The target is the CobE/GbiG C-terminal domain-containing protein of Acetobacter indonesiensis.

Target sequence: MSVLGMGWNSRATVEKAVALAKTVVQDGNTSKMTHLAVPAFKHESTLPVAVASELGLQLVWISQQDMLDVQVKCQTFSQKTYSETGMASVAEACALAAAGRGAVLLVPRRAADHVTCALAGALAEGGAQ

Starting binder sequence: METPFARFLRELRAARSEGEAREAVRRKKERVRRAGDLSDFETVEDALRFIDLIAEDILREKQ

A model of the two together, with the target as the first chain:
């Protein structure tokens, strides 16, 4: 199973967010996506509710501490942001945190049209599932 | 080599009073605001909110 993680700014639209998300899902080649994971500190925004509804996903709000706990697994970061905040990528961190222990990054952060998106899932290596 | 973020967390955990902790948070937010362009957060305001929330979590743990 895999989880889609997302970040956005005030200029993002639902249409553009859904469009970006679909490209990430396609690149991840998965039919078992179940959740859209987003940063809890943006809980006042209505964008993630609309995106989750459009994609048919369950929305999950990820705490800032849970995001920090998965930073070692993130691949995309700015050194400046990481050094000042401990945060590499909001989208990657949210996806990894929601996908759970043992999750890996399946599609690294992708950005377009004021939205960022990433995909994480459990490692599918033989019998160890 | 301790990053500015790691130093902030250490200072916050070592604070001996609520006032000392709030001053550490104020200084950190001022530093983040001056740094600007923390684009991995999509906005500087998001980064400032993140700092506030991390501080609240740490202070809650100390009590």
């Amino acid at each position: 199973m895999s989880v889609l993680g997302m970040g956005w700014n005030s200029r993002a639209t639902v249409e553009k967010a859904v469009a970006l998300a679909k490209t990430v899902v396609q690149d991840g080649n998965t039919s078992k996506m179940t959740h859209l994971a987003v940063p809890a500190f943006k809980h006042e925004s209505t964008l993630p509710v609309a995106v989750a509804s459009e994609l048919g996903l369950q929305l999950v709000w990820i705490s800032q501490q849970d995001m920090l706990d998965v930073q070692v697994k993130c691949q995309t970061f700015s050194q400046k942001t990481y050094s000042e905040t401990g945060m590499a990528s909001v989208a990657e961190a949210c996806a990894l945190a929601a996908a759970g222990r043992g999750a890996v990054l399946l599609v690294p952060r992708r950005a377009a049209d004021h939205v960022t998106c990433a995909l994480a899932g459990a490692l599918a290596e033989g019998g160890a599932q | 080599m301790e990053t500015p973020f790691a130093r902030f967390l250490r200072e916050l955990r070592a604070a001996r009073s609520e006032g000392e902790a709030r001053e550490a948070v104020r200084r950190k937010k001022e530093r983040v605001r001056r740094a600007g362009d923390l684009s991995d957060f999509e906005t500087v305001e998001d980064a400032l909110r993140f700092i506030d929330l991390i501080a609240e979590d740490i202070l809650r743990e100390k009590q």

Every structure here, and every gain, loss or lack of change in binding, is computed rather than measured.

Does the mutation Leu53→Ala weaken the interaction between the starting binder and the target? No, the interaction is predicted to tighten. In the binder's third helix, leucine lies against target Phe41 and Gln64, whereas alanine reaches only Gln64. Binder Asp46 also leaves target Phe41, while binder Leu38 gains target Glu84. These contacts do not readily explain the gain, though a smaller side chain may let the helix settle better. This mutant becomes the template, the best design so far, on which the next is built.

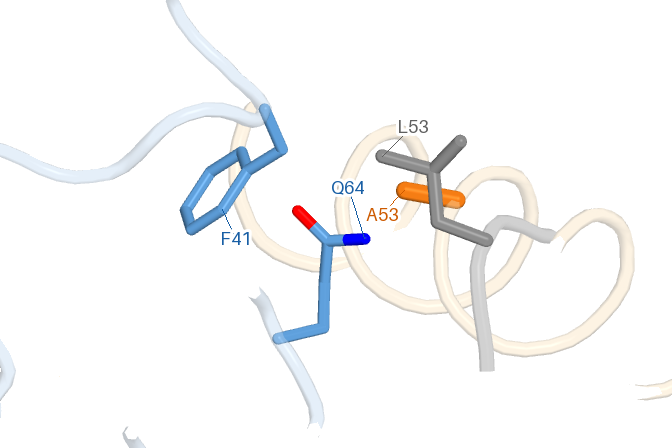
Leu53→Ala beside target Phe41 and Gln64, with the old side chain in gray, the new one in orange and target residues in blue. In every panel, a dashed line is a polar contact in that particular model; only those that persist from model to model count as bonds in the text.

Is this binder improved by Ala35→Ile? It appears not; predicted binding is about the same. Alanine, in the second helix, hydrogen-bonds through its backbone to target Lys80. Isoleucine instead rests against Lys80 and Glu84, but binder Leu38 loses those same partners, so one contact may simply replace another. The template is unchanged.

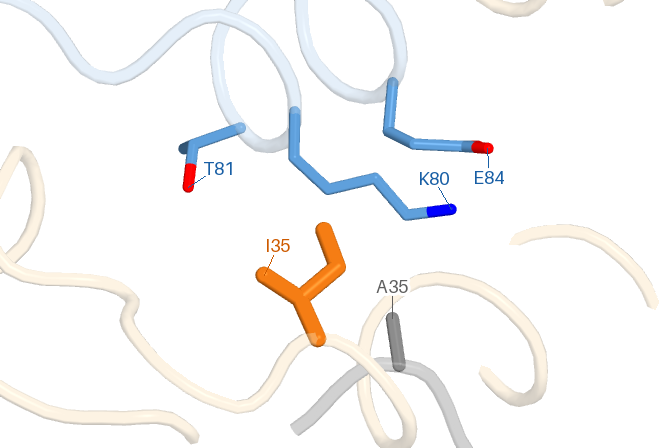
Ala35→Ile with target Lys80, Thr81 and Glu84.

Do Ala35→Ile and Glu42→Gly together favour or disfavour binding? They favour it in the model. Ile35 again meets target Lys80 and Glu84. In the binder's loop, Glu42 lies along target Gly7, Trp8 and Asn9 and hydrogen-bonds to Thr116, while glycine only grazes Asn9. Since Ile35 alone changes little, the gain probably comes from Gly42, by itself or in combination. Glycine may relax the loop or spare the cost of partly burying a charge. Both mutations enter the template.

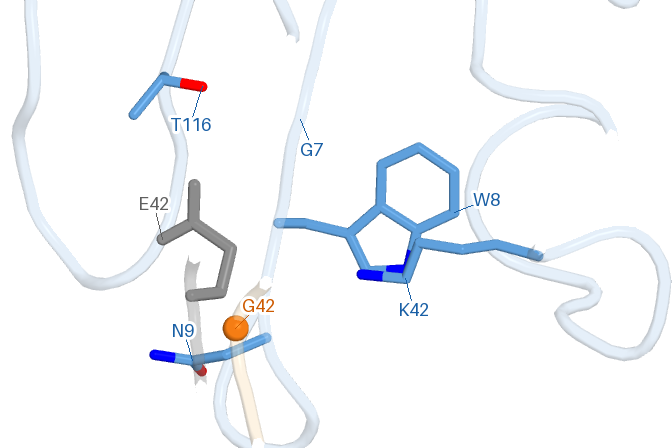
Glu42→Gly with target Gly7, Trp8, Asn9 and Thr116.

Does Phe5→Arg leave the target bound more firmly than the template does? No, less firmly, by prediction. Phenylalanine, in the first helix, covers target Leu68, Glu84, Thr85 and Gly86. Arginine keeps the backbone hydrogen bond to Ser83 and adds a bond to the backbone of Thr85, but loses Glu84 despite their opposite charges. An aromatic ring probably suits the patch around Leu68 better than a flexible, charged chain. Phe5 stays.

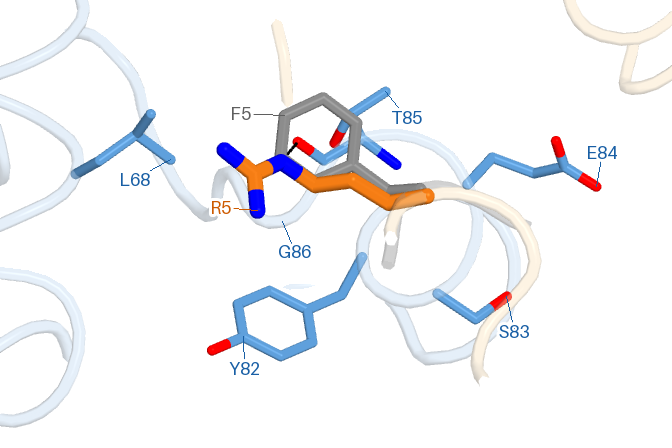
Phe5→Arg with target Leu68, Ser83, Glu84, Thr85 and Gly86.

Do Ile35→Ser, Ser39→Ala and Phe41→Gly weaken the interaction? Yes, they are predicted to weaken it greatly. Ser35 loses target Glu84 and only brushes Lys80, while position 39 remains at the fringe of target Thr81. The binder's Phe41, a loop residue, nestles among the target's own Phe41, Thr81, Thr85 and Met87, and glycine gives up all of these. Losing that ring is the likeliest cause, though the mutations are not tested separately. None is kept.

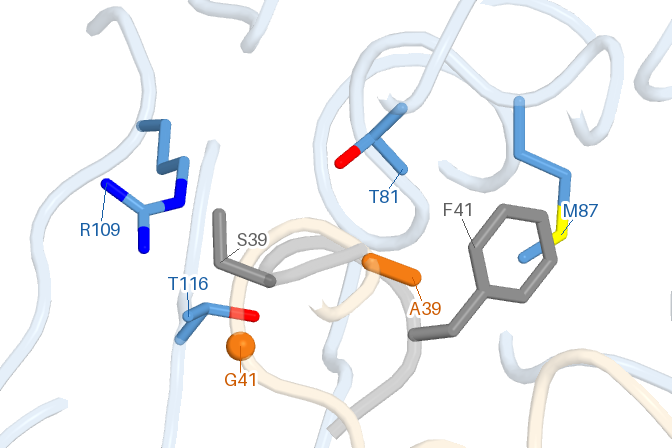
Phe41→Gly and Ser39→Ala near target Thr81, Met87 and Arg109, with the old binder laid onto the new pose.

Is the binder improved by Glu11→Arg, Lys29→Arg and Ile54→Leu? It appears so from the prediction. Positions 11 and 29 make no lasting contact with the target before or after. In the third helix, Ile54 touches target Leu68, and leucine, branching farther from the backbone, reaches Gln64 as well. The backbones of binder Asp37 and Phe41 gain hydrogen bonds to target Thr81 and Lys42, respectively, although binder Leu38 loses its close contacts. Leu54 is a plausible contributor, but the credit cannot be divided. All three join the template.

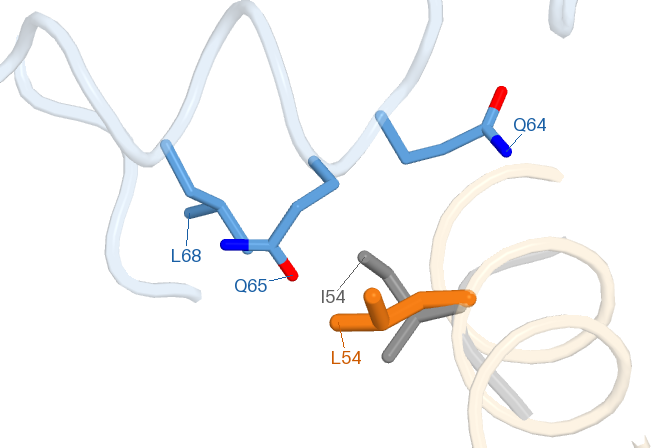
Ile54→Leu with target Gln64, Gln65 and Leu68.

Comment on whether Val32→Ile favours or disfavours binding. It is computed to disfavour it. Either side chain at this second-helix position merely skims target Thr85. Binder Leu38 regains target Thr81, but the newly acquired backbone hydrogen bonds of binder Asp37 and Phe41 disappear. The extra methyl group may nudge the loop out of place, and the template keeps valine.

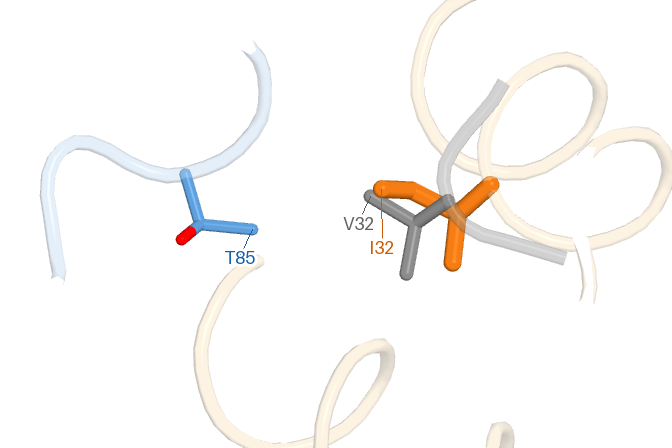
Val32→Ile beside target Thr85.

Is the target held more firmly with Phe41→His and Asp46→Met than with the template? No, it is expected to be held less firmly. The binder shifts its pose, and His41 sits by target Phe77 and Ser78, away from the Phe41, Thr85 and Met87 patch that the old ring occupies. In the third helix, Met46 gains target Phe41, Met87 and Val90 but forfeits aspartate's salt bridge to Lys42. The more polar ring, the missing charge or both may be responsible. Neither mutation is carried forward.

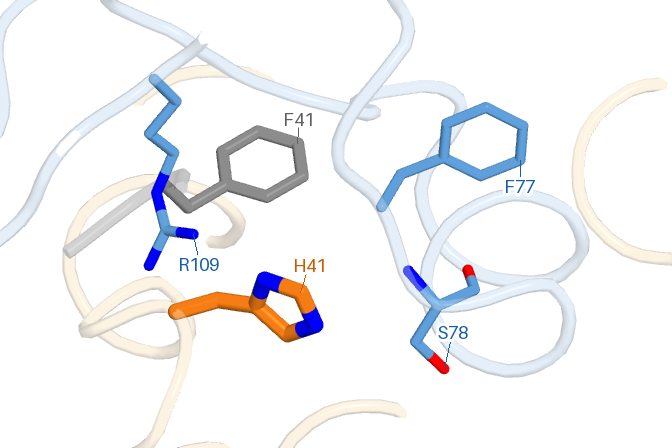
Phe41→His near target Phe77, Ser78 and Arg109, with the old binder laid onto the new pose.

Do Thr3→Ile and Leu54→Trp weaken the interaction? Yes, severely in the prediction, which no longer places the binder with confidence. In the template, Thr3, near the binder's N-terminus, only grazes target Ser83, whereas Leu54 fits against Gln64 and Leu68. Tryptophan may be too bulky for that space, but with no reliable structure and two simultaneous mutations, this remains a guess. The template stands.

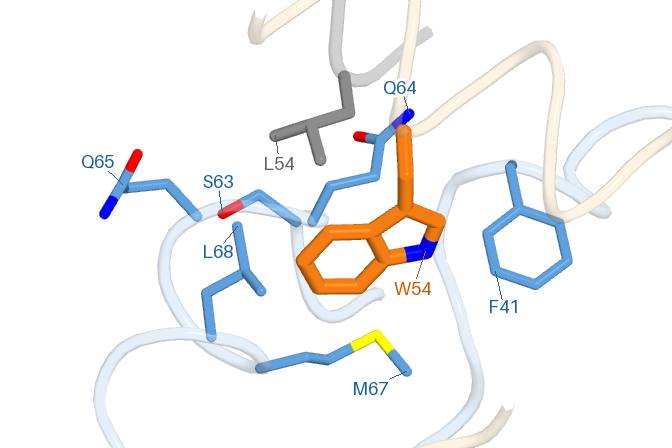
Leu54→Trp with target Phe41, Gln64, Gln65 and Leu68.

Is the binder improved by Lys28→Gln? It appears not; modelled binding worsens. From the second helix, lysine makes both a salt bridge with target Glu84 and a hydrogen bond to its backbone. Neutral glutamine preserves the hydrogen bond alone, which suggests that the positive charge matters. The binder's Phe41 also loses touch with the target's Phe41. Lys28 remains.

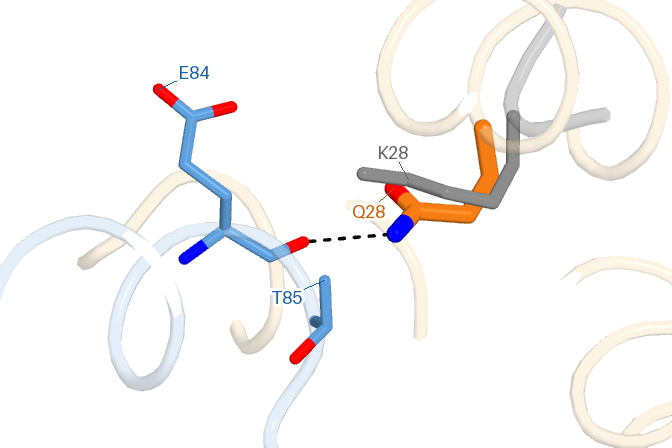
Lys28→Gln with target Glu84 and Thr85.

Does Asp40→Lys favour or disfavour binding? It is predicted to disfavour it strongly, and no dependable pose emerges. Aspartate, in the binder's loop, sits against target Val90 and hydrogen-bonds to its backbone. Lysine is longer, oppositely charged and unable to accept a hydrogen bond with its charged tip, so it probably cannot secure the loop in the same way. Asp40 is retained.

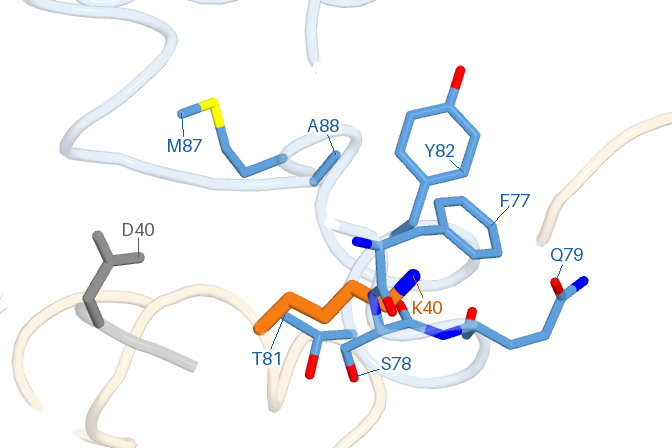
Asp40→Lys near target Phe77, Ser78, Thr81 and Met87, with the mutant laid onto the template's pose.

Does Leu38→Tyr give a firmer hold on the target than the template has? Yes, a firmer one according to the model. Leucine in this loop position only brushes target Thr81, and tyrosine has no persistent target contact at all. Elsewhere, binder Ser39 gains a hydrogen bond to target Arg109, and binder Phe50 regains target Leu68. The benefit therefore looks indirect, perhaps arising from the shape of the loop. Tyr38 enters the template.

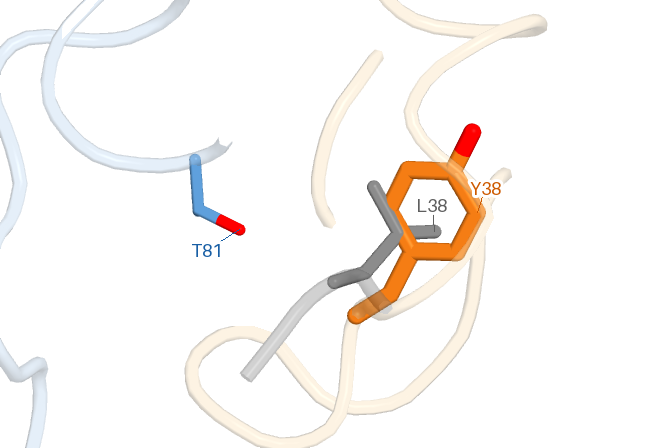
Leu38→Tyr near target Thr81.

Does Lys28→Met weaken the interaction? Yes, the predicted loss is large, and the binder's position becomes uncertain. Methionine resembles lysine in shape but can supply neither the salt bridge to target Glu84 nor the hydrogen bond to its backbone. Glutamine, which keeps the hydrogen bond, does less harm on the previous template, suggesting that both interactions count. The template keeps lysine.

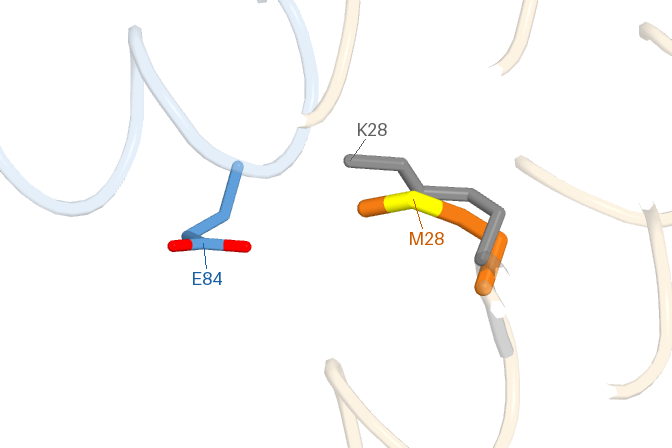
Lys28→Met beside target Glu84.

Is the binder improved by Phe50→Asp? It appears not; computed binding worsens sharply, and the complex cannot be modelled reliably. From the third helix, phenylalanine spans target Phe41, Gln64, Leu68, Thr85 and Met87. Aspartate would leave much of this largely nonpolar patch uncovered and place a charge where little can compensate it. Phe50 stays.

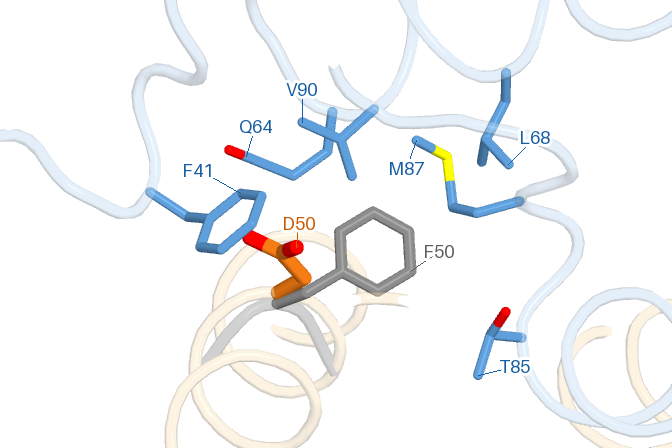
Phe50→Asp with target Phe41, Gln64, Leu68, Thr85 and Met87, with the mutant laid onto the template's pose.

Comment on whether Thr3→Ile, Arg31→Lys and Ser39→Asp favour or disfavour binding. Together they are predicted to disfavour it heavily. Ile3 gains close contact with target Tyr82 and Ser83, and Lys31, in the second helix, preserves arginine's salt bridge to Glu84. Position 39 trades its hydrogen bond to target Arg109 for bonds to Ser78 and Thr81. Meanwhile binder Asp37 loses its bond to target Thr81, and binder Pro4 and Leu54 lose target Glu84 and Gln64, respectively. A rearranged loop may be the cause, but no single mutation can be blamed, and none is adopted.

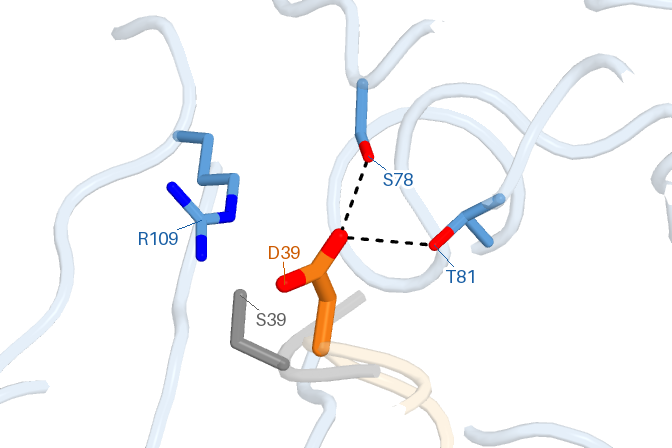
Ser39→Asp with target Ser78, Thr81 and Arg109.

Is the target bound more firmly with Leu54→Met than with the template? No, the model has it bound less firmly. Methionine touches target Gln64 and Leu68 just as leucine does, but binder Phe50 loses Leu68. The contacts explain little beyond that; a compact, branched side chain may support this patch better than a flexible one. Leu54 is kept.

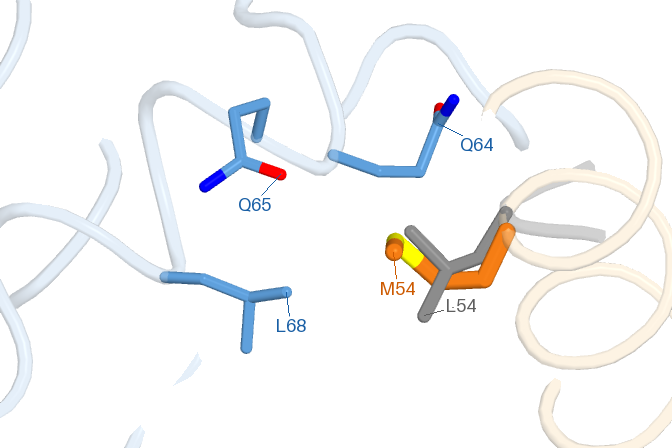
Leu54→Met with target Gln64, Gln65 and Leu68.

The best design overall is the template carrying Glu11→Arg, Lys29→Arg, Ala35→Ile, Leu38→Tyr, Glu42→Gly, Leu53→Ala and Ile54→Leu. It is predicted to bind far better than the starting binder, with a confidently modelled interface.

Final binder sequence: METPFARFLRRLRAARSEGEAREAVRRKRERVRRIGDYSDFGTVEDALRFIDALAEDILREKQ

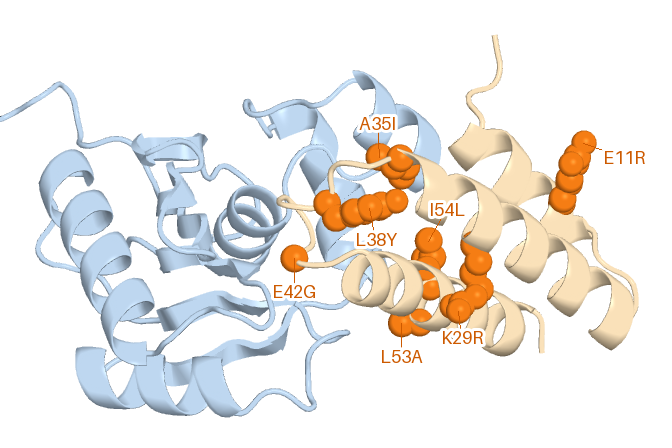
The final complex, with the target in pale blue, the binder in pale orange and side chains that differ from the start as orange spheres.

For this target, the predictions favour aromatic rings at binder positions 5, 41 and 50, covering the surface formed by target Phe41, Leu68, Thr85 and Met87. They favour leucine at 54, against target Gln64 and Leu68, with a small residue beside it at 53. Charges should complement the target: binder Lys28 and Arg31 pair with Glu84, Asp46 with Lys42 and, in the final model, Asp40 with Arg109. Of these, Lys28 and Asp40 have the clearest support, since each is tested alone. In the loop, the preferred design has Tyr38, a serine at 39 that bonds to target Arg109, and Gly42.

The predictions argue against placing charges at binder positions 5 or 50, neutralising 28, reversing the charge at 40 or enlarging Val32. Replacing the ring at 41 or putting tryptophan at 54 also looks unfavourable, though these appear only alongside other mutations. Extra contacts are not enough in themselves, since some of the predicted gains come with smaller side chains that touch the target less.